# Side-chain changes in a minibinder against a WYL domain protein

An arginine on a glycine-rich loop marks this site on a WYL domain-containing protein from Pseudomonadota. The site also offers other arginines, a leucine, histidines and accessible backbone groups. The binder is a helical miniprotein of 94 residues. All structures and rankings here are computed, and none has been checked by experiment.

Target sequence: MPSALIDRAIRETRPLRFVYHGSLRVVEPQCHGRGHRGTELLRGRQVNGGEPSERLFDVGQMSDLALLDGRFEGPGRNYRRNDSAMAEVFCQL

Starting binder: SYFKLVLEIVEKYGLKVLKDILKLIIKLAGKSSEVLVEKITKFLAKKYGISEKKAEKFVEIFVPDDGKNVDKEAIENVKDLYKAVKKELKRRKQ

Predicted complex (target, then binder):
């Protein structure tokens, strides 16, 4: 069900790496949960390729998920706990 | 895989299918996930003759499940898929 790797990345404030919609993503995870229609979701800040941006990722569409070394600083100023996209939160910052 | 479906659609109908979808999402700014899926699915069925079942499966790849700013996230997803498909079509040409 929820990937333990994602939750570990959140707890340890470590970036994730995965392929998504044809590109490699390096993402600082913020909230992992189940959406209102049952989809497993990750809210995170993508930090590779251009200006960093917060995105909502469908975990089922990820491939090559890996936990990276290093730590990121906490969430950005726009981060809010209990992300409105989540019907159930598994793990969050 | 979701990418095989995206490639199948674009190979049959051209990259313009994704451009048309982007234009439609922009016109539907602020609408819910349900409205976006419904409107884009019906558009694809009417303009391109894609069955509603296949069109809906395709649309669900890029329209997020729920949340705020669904239209903005959908736009980013379609842009990502456009770039990925264009790159793949170029690679196959060689």
């Amino acid at each position: 069900m929820p990937s333990a790797l994602i939750d570990r990345a959140i707890r340890e404030t470590r970036p994730l790496r995965f392929v998504y919609h044809g590109s490699l993503r390096v993402v600082e995870p913020q909230c992992h949960g189940r959406g209102h229609r049952g989809t497993e979701l990750l809210r995170g800040r993508q930090v590779n390729g251009g200006e960093p941006s917060e995105r909502l990722f469908d975990v089922g569409q990820m491939s090559d998920l890996a936990l990276l070394d290093g730590r990121f600083e906490g969430p950005g100023r726009n981060y809010r706990r209990n992300d409105s996209a989540m019907a159930e939160v598994f793990c969050q910052l | 895989s979701y990418f095989k479906l995206v490639l199948e659609i674009v190979e049959k109908y051209g990259l313009k299918v994704l451009k048309d979808i982007l234009k439609l999402i922009i016109k539907l700014a602020g609408k819910s996930s349900e409205v976006l899926v419904e409107k884009i699915t019906k558009f694809l069925a009417k303009k391109y003759g894609i069955s509603e079942k296949k069109a809906e499966k395709f649309v669900e790849i890029f329209v997020p499940d729920d949340g705020k700013n669904v239209d903005k996230e959908a736009i980013e997803n379609v842009k990502d898929l456009y770039k990925a498909v264009k790159k793949e079509l170029k690679r196959r040409k060689q």

Each variant is compared with the parent sequence, meaning the best design up to that point. Changes always refer to binder residues.

## E73D

Glu73, in binder helix 5, lies against target Arg55 and Leu56, forming a salt bridge with the first and a hydrogen bond to the backbone of the second. The aspartate variant ranks higher and becomes the parent sequence.

Asp73 keeps the backbone bond but pairs with target Arg43 instead. The shorter side chain probably fits its carboxylate more comfortably between these partners.

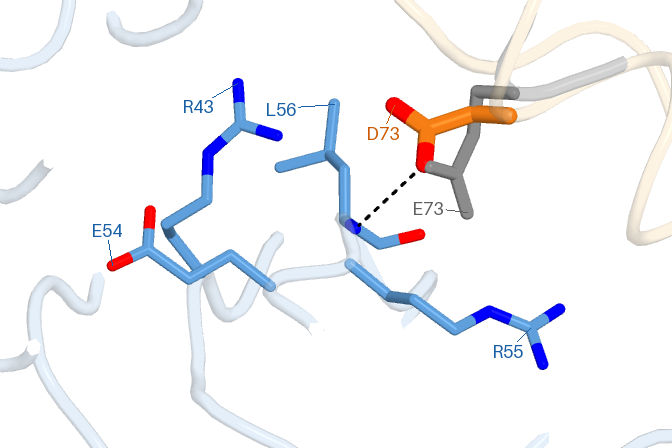
E73D, with the old side chain in gray, the new one in orange, and target Arg43, Glu54, Arg55 and Leu56 in blue. Only one of the repeated predictions is pictured each time, with dashes for its possible hydrogen bonds; the text counts only contacts that most of the models share.

## E34N

Glu34, in helix 3, forms a salt bridge with target Arg37 in the starting design but has no consistent contact in the current parent. With asparagine here, the design scores above the parent, and the change is kept.

Asn34 only grazes Arg37, so its contacts in this model do not explain the gain.

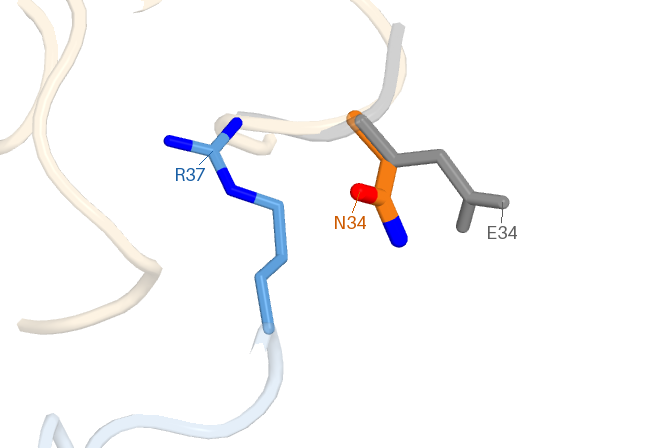
E34N beside target Arg37.

## D80L

Leucine replaces Asp80, a helix 5 residue that forms salt bridges with target Arg25 and Arg55. The variant ranks far lower, and Asp80 stays.

No reliable binding pose emerges. Leucine cannot pair with either arginine, which suggests that the negative charge here helps position the binder.

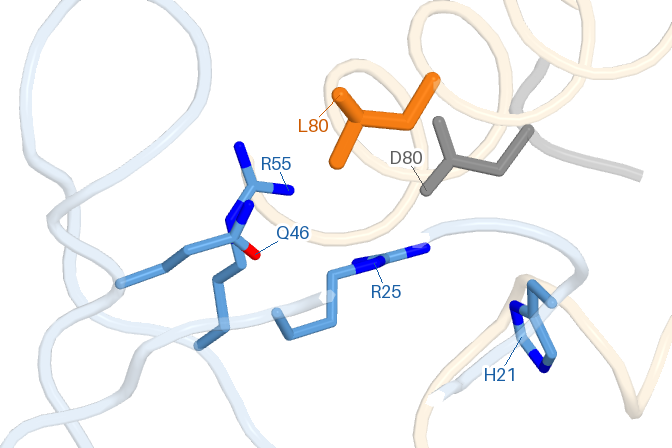
D80L with target His21, Arg25, Gln46 and Arg55.

## D66G

Asp66, in the loop between binder helices 4 and 5, brushes target His36, Leu56, Ser84 and Ala85. Glycine is far superior by the score and joins the parent sequence.

Gly66 retains faint contact with Leu56 and Ala85. Its neighbor Asp65 gains a hydrogen bond to the backbone of target Gly38 and stops resting on Leu41. Glycine's small size and backbone freedom may let Asp65 settle more closely into the target loop.

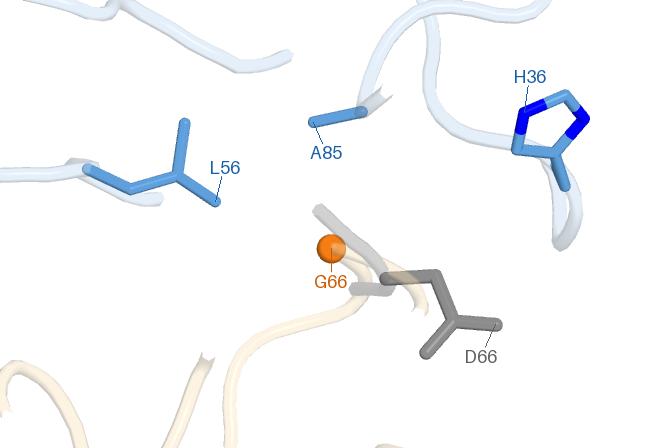
D66G near target His36, Leu56 and Ala85.

## V63W

Val63, in the same binder loop, makes only glancing contact with target Arg37. Tryptophan here scores far below the parent and is dropped.

Trp63 finds no lasting partner. Binder Ser33 and Asn34, which both hydrogen-bond to Arg37 in the current parent, lose those bonds, while Asp65 regains contact with target Leu41. The bulky ring may disturb how helix 3 meets the target.

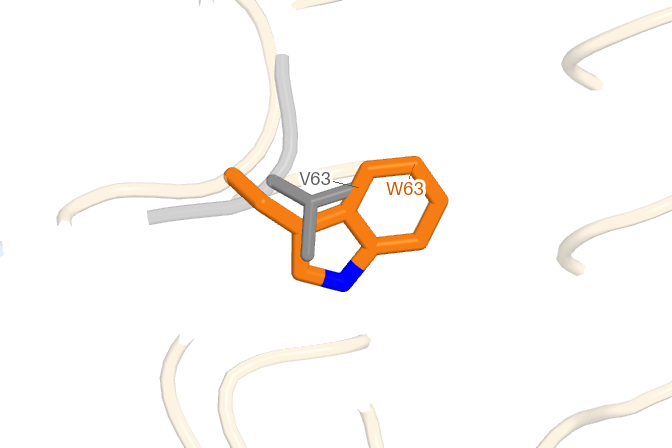
V63W, with no target residue close enough to be drawn.

## Y2F

Tyr2, in helix 1, rests against target His21 and Gln61 and hydrogen-bonds to the His21 backbone. Phenylalanine, which lacks the hydroxyl, ranks lower, so tyrosine remains.

Phe2 still lies against Gln61 but loses both the bond and the packing with His21. The hydroxyl probably holds the ring in place there.

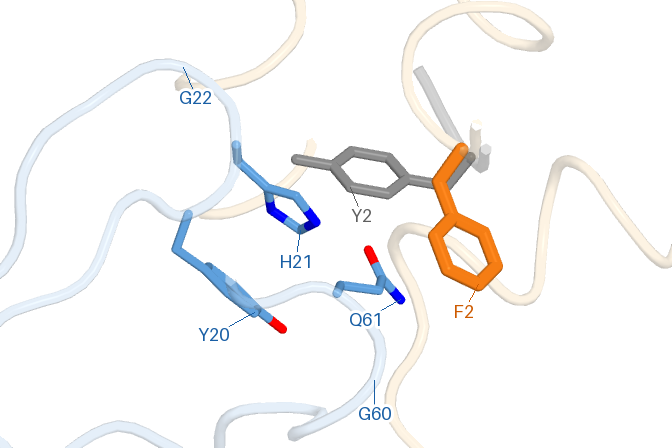
Y2F among target Tyr20, His21, Gly22, Gly60 and Gln61.

## V63Y

This variant puts tyrosine in place of Val63, the loop residue that grazes target Arg37. It is inferior by the score and is set aside.

Tyr63 touches Arg37 just as lightly, and binder Asn34 loses its hydrogen bond to that arginine. As with tryptophan, a large ring seems to unsettle other contacts while adding none.

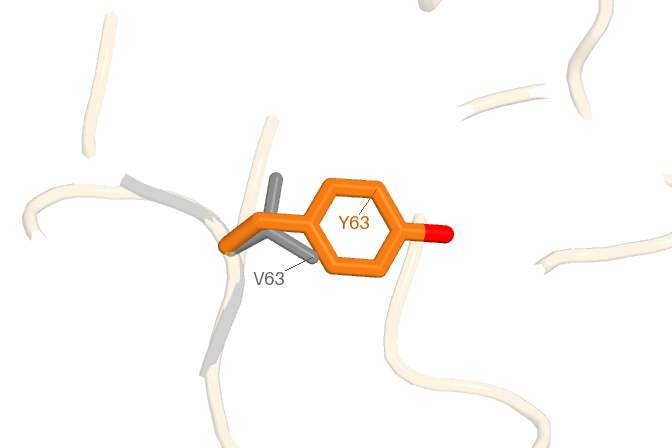
V63Y, with no target residue within drawing range.

## I61H

Ile61, in helix 4, has slight contact with target His21 and Gln61 in the parent. Changing it to histidine puts the design far below the parent, and isoleucine is retained.

His61 presses against Gln61 and hydrogen-bonds to it through the binder backbone. Meanwhile binder Tyr2 loses its bond to His21 and its packing against Gln61. Histidine may be displacing a more valuable set of contacts.

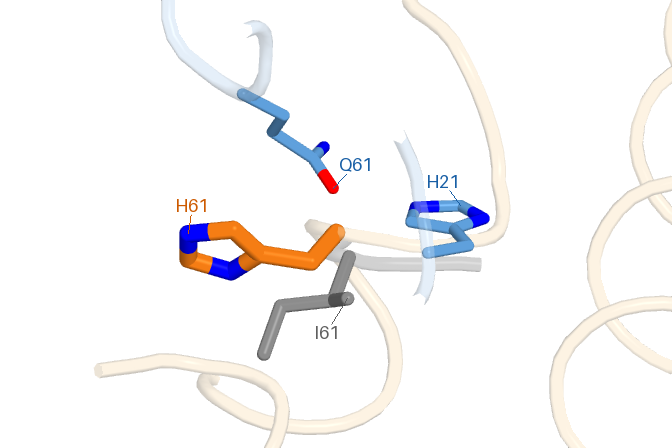
I61H next to target His21 and Gln61.

## E60W

Glu60, also in helix 4, skims target Arg37 and Gln61. The tryptophan variant ranks far lower and is not carried forward.

The binder adopts a different pose, with Trp60 against target Arg55. Aromatic rings often stack well on arginine, but this contact apparently comes at the expense of a better overall arrangement.

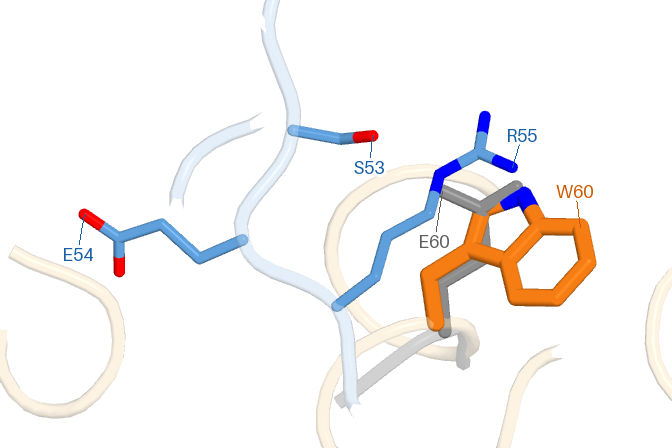
E60W with target Ser53, Glu54 and Arg55, the parent binder overlaid on the variant's pose.

## D73M

Methionine replaces Asp73, which pairs with target Arg43, lies against Leu56 and bonds to the Leu56 backbone. The result scores below the parent, which keeps its aspartate.

Met73 preserves only the packing against Leu56. Binder Asn34 also loses its bond to target Arg37, and binder Pro64 its contact with Leu56. Taken with the glutamate comparison, this suggests that the position suits a short carboxylate.

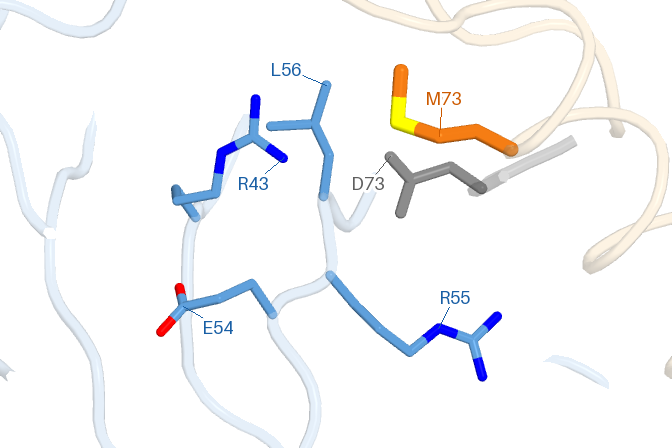
D73M with target Arg43, Glu54, Arg55 and Leu56.

## D65E

Asp65, in the binder loop, nestles against target Gly35, Arg37 and Thr39. It hydrogen-bonds to the backbones of Arg37, Gly38 and Thr39 and to the Thr39 side chain. Lengthening it to glutamate is far inferior by the score, and the change is discarded.

Glu65 keeps all these contacts and even adds a salt bridge with Arg37, but binder Asp73 loses its bond to the target Leu56 backbone. The extra methylene may shift the binder enough to strain the rest of the interface.

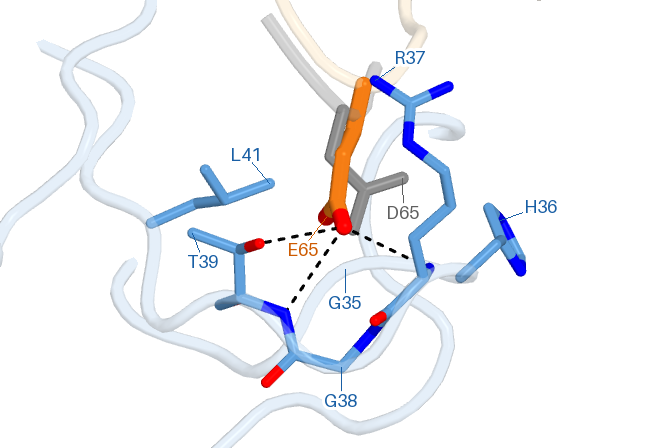
D65E with target Gly35 through Thr39 and Leu41.

## D65W

Here tryptophan takes the place of Asp65, whose carboxylate bonds to the target backbone from Arg37 to Thr39. The variant scores far below the parent and is not kept.

The prediction cannot place the binder with confidence. An indole is probably too large for this loop, and it cannot accept hydrogen bonds as a carboxylate does.

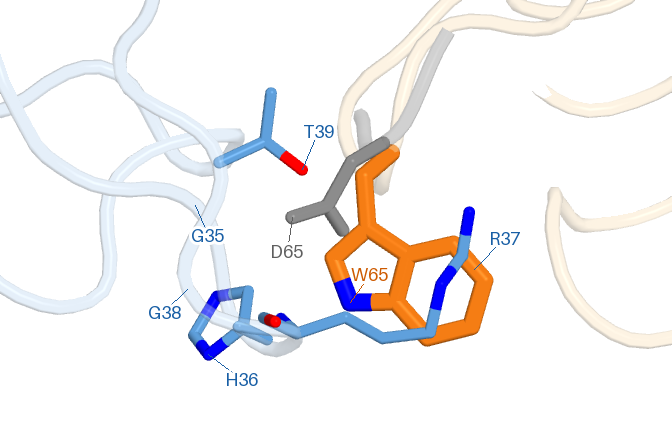
D65W overlaid on the parent's pose, with target Gly35 through Thr39.

## D65T

Asp65, with its bonds to the target's Arg37 loop, becomes threonine. This design ranks far lower, leaving the parent unchanged.

Its pose is uncertain too. Being small and polar seems insufficient, since threonine lacks the charge and reach of aspartate.

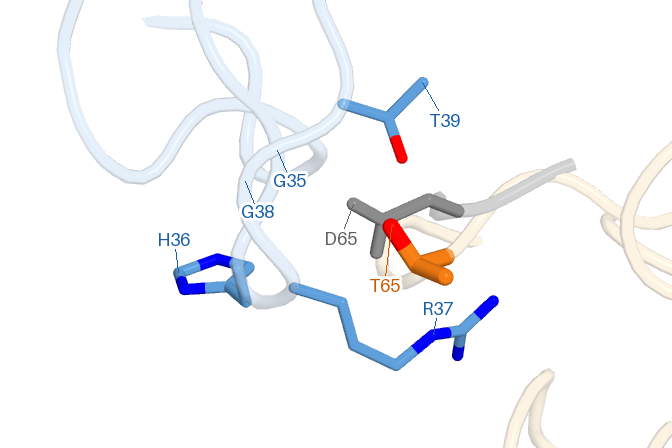
D65T superimposed on the parent's pose beside target Gly35 through Thr39.

## D65Y

Tyrosine is substituted for Asp65, which sits against target Gly35, Arg37 and Thr39. By the score it is far inferior, and aspartate stays.

No dependable pose results. A hydroxyl on a large ring is presumably a poor substitute for a compact carboxylate. Together, the changes at this position suggest that both charge and length matter.

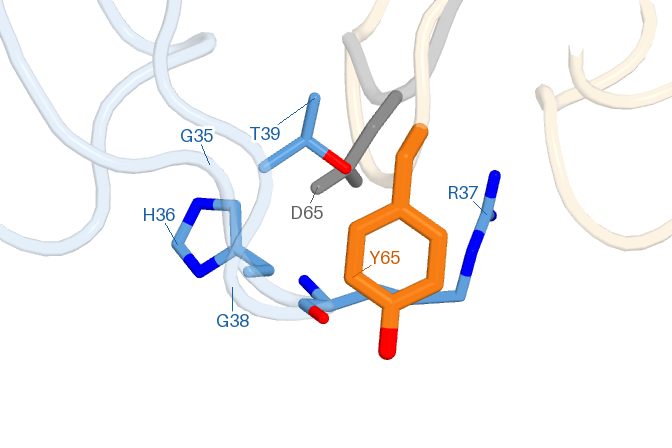
D65Y laid onto the parent's pose, with target Gly35 through Thr39.

## G66M

Gly66, which lightly touches target Leu56 and Ala85, becomes methionine. The variant falls far below the parent in the ranking, so glycine is retained.

Met66 lies against target His36 and Ala85, but binder Pro64 comes away from Leu56. Aspartate and methionine both trail glycine here, so the shape of the loop probably matters more than added contact.

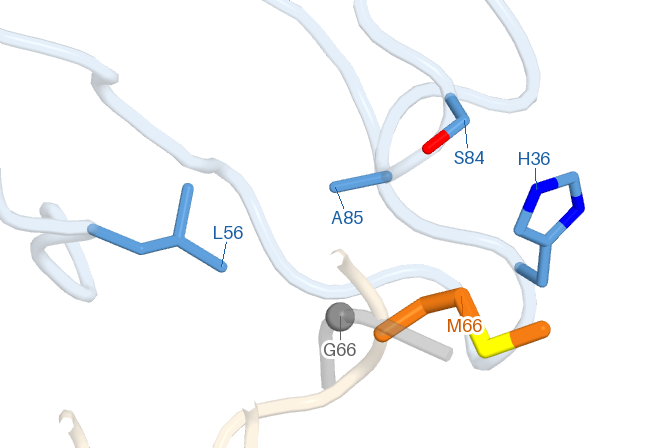
G66M among target His36, Leu56, Ser84 and Ala85.

## S33W

Ser33, in helix 3, hydrogen-bonds to target Arg37. With tryptophan in its place, the design ranks far lower, and the change is dropped.

Trp33 leans on Arg37 without the hydrogen bond, and binder Asp73 loses its bond to the target Leu56 backbone. The added bulk may tilt the binder on the site.

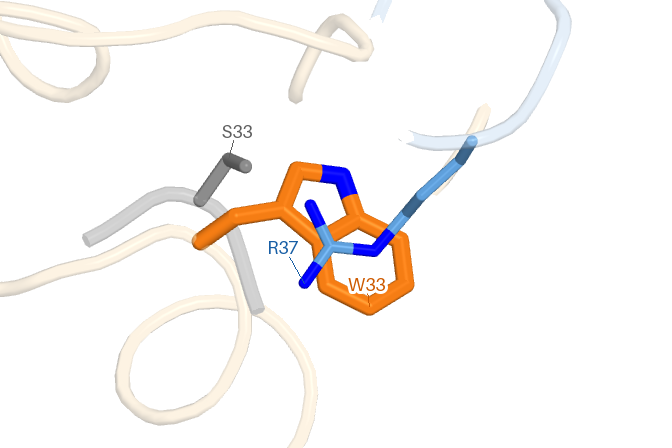
S33W beside target Arg37.

## E34N/D66G/E73D

The best design overall carries E34N/D66G/E73D. It ranks far higher than the starting binder, and its interface is predicted with confidence.

Final binder: SYFKLVLEIVEKYGLKVLKDILKLIIKLAGKSSNVLVEKITKFLAKKYGISEKKAEKFVEIFVPDGGKNVDKDAIENVKDLYKAVKKELKRRKQ

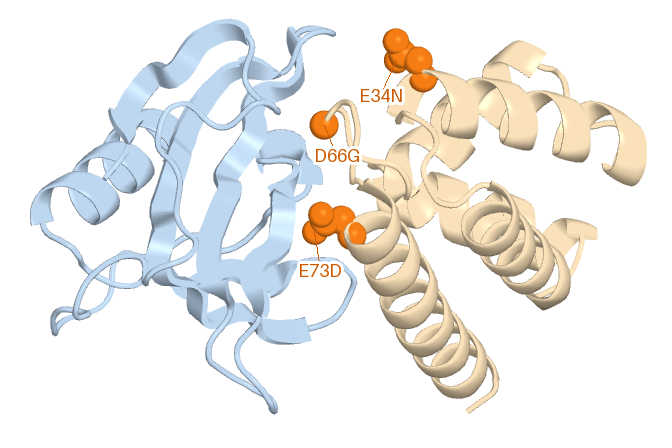
The whole complex, with the target in pale blue, the binder in pale orange and the E34N/D66G/E73D changes as orange spheres.

## What this target wants from a binder

The predictions favor short carboxylates placed precisely against target backbone and arginines. Binder Asp65 bonds to the backbone from Arg37 to Thr39, Asp73 links Arg43 with the Leu56 backbone, and Asp80 pairs with Arg25 and Arg55. At positions 65 and 73, even glutamate ranks lower.

Around these anchors, the models favor glycine at binder position 66 and small polar residues, Ser33 and Asn34, for hydrogen bonds to target Arg37. Binder Tyr2 does better with its hydroxyl, which reaches the target His21 backbone. Binder Asn77 and Leu81 also meet His21, Asn77 bonds to target Arg55, and binder Pro64 rests on Leu56, though no variant tests these three.

The predictions argue against removing the anchoring charges and against placing large or aromatic side chains at binder positions 33, 60, 61, 63 and 66. Such residues often make a new contact, but in these models they cost existing contacts elsewhere or alter the whole pose.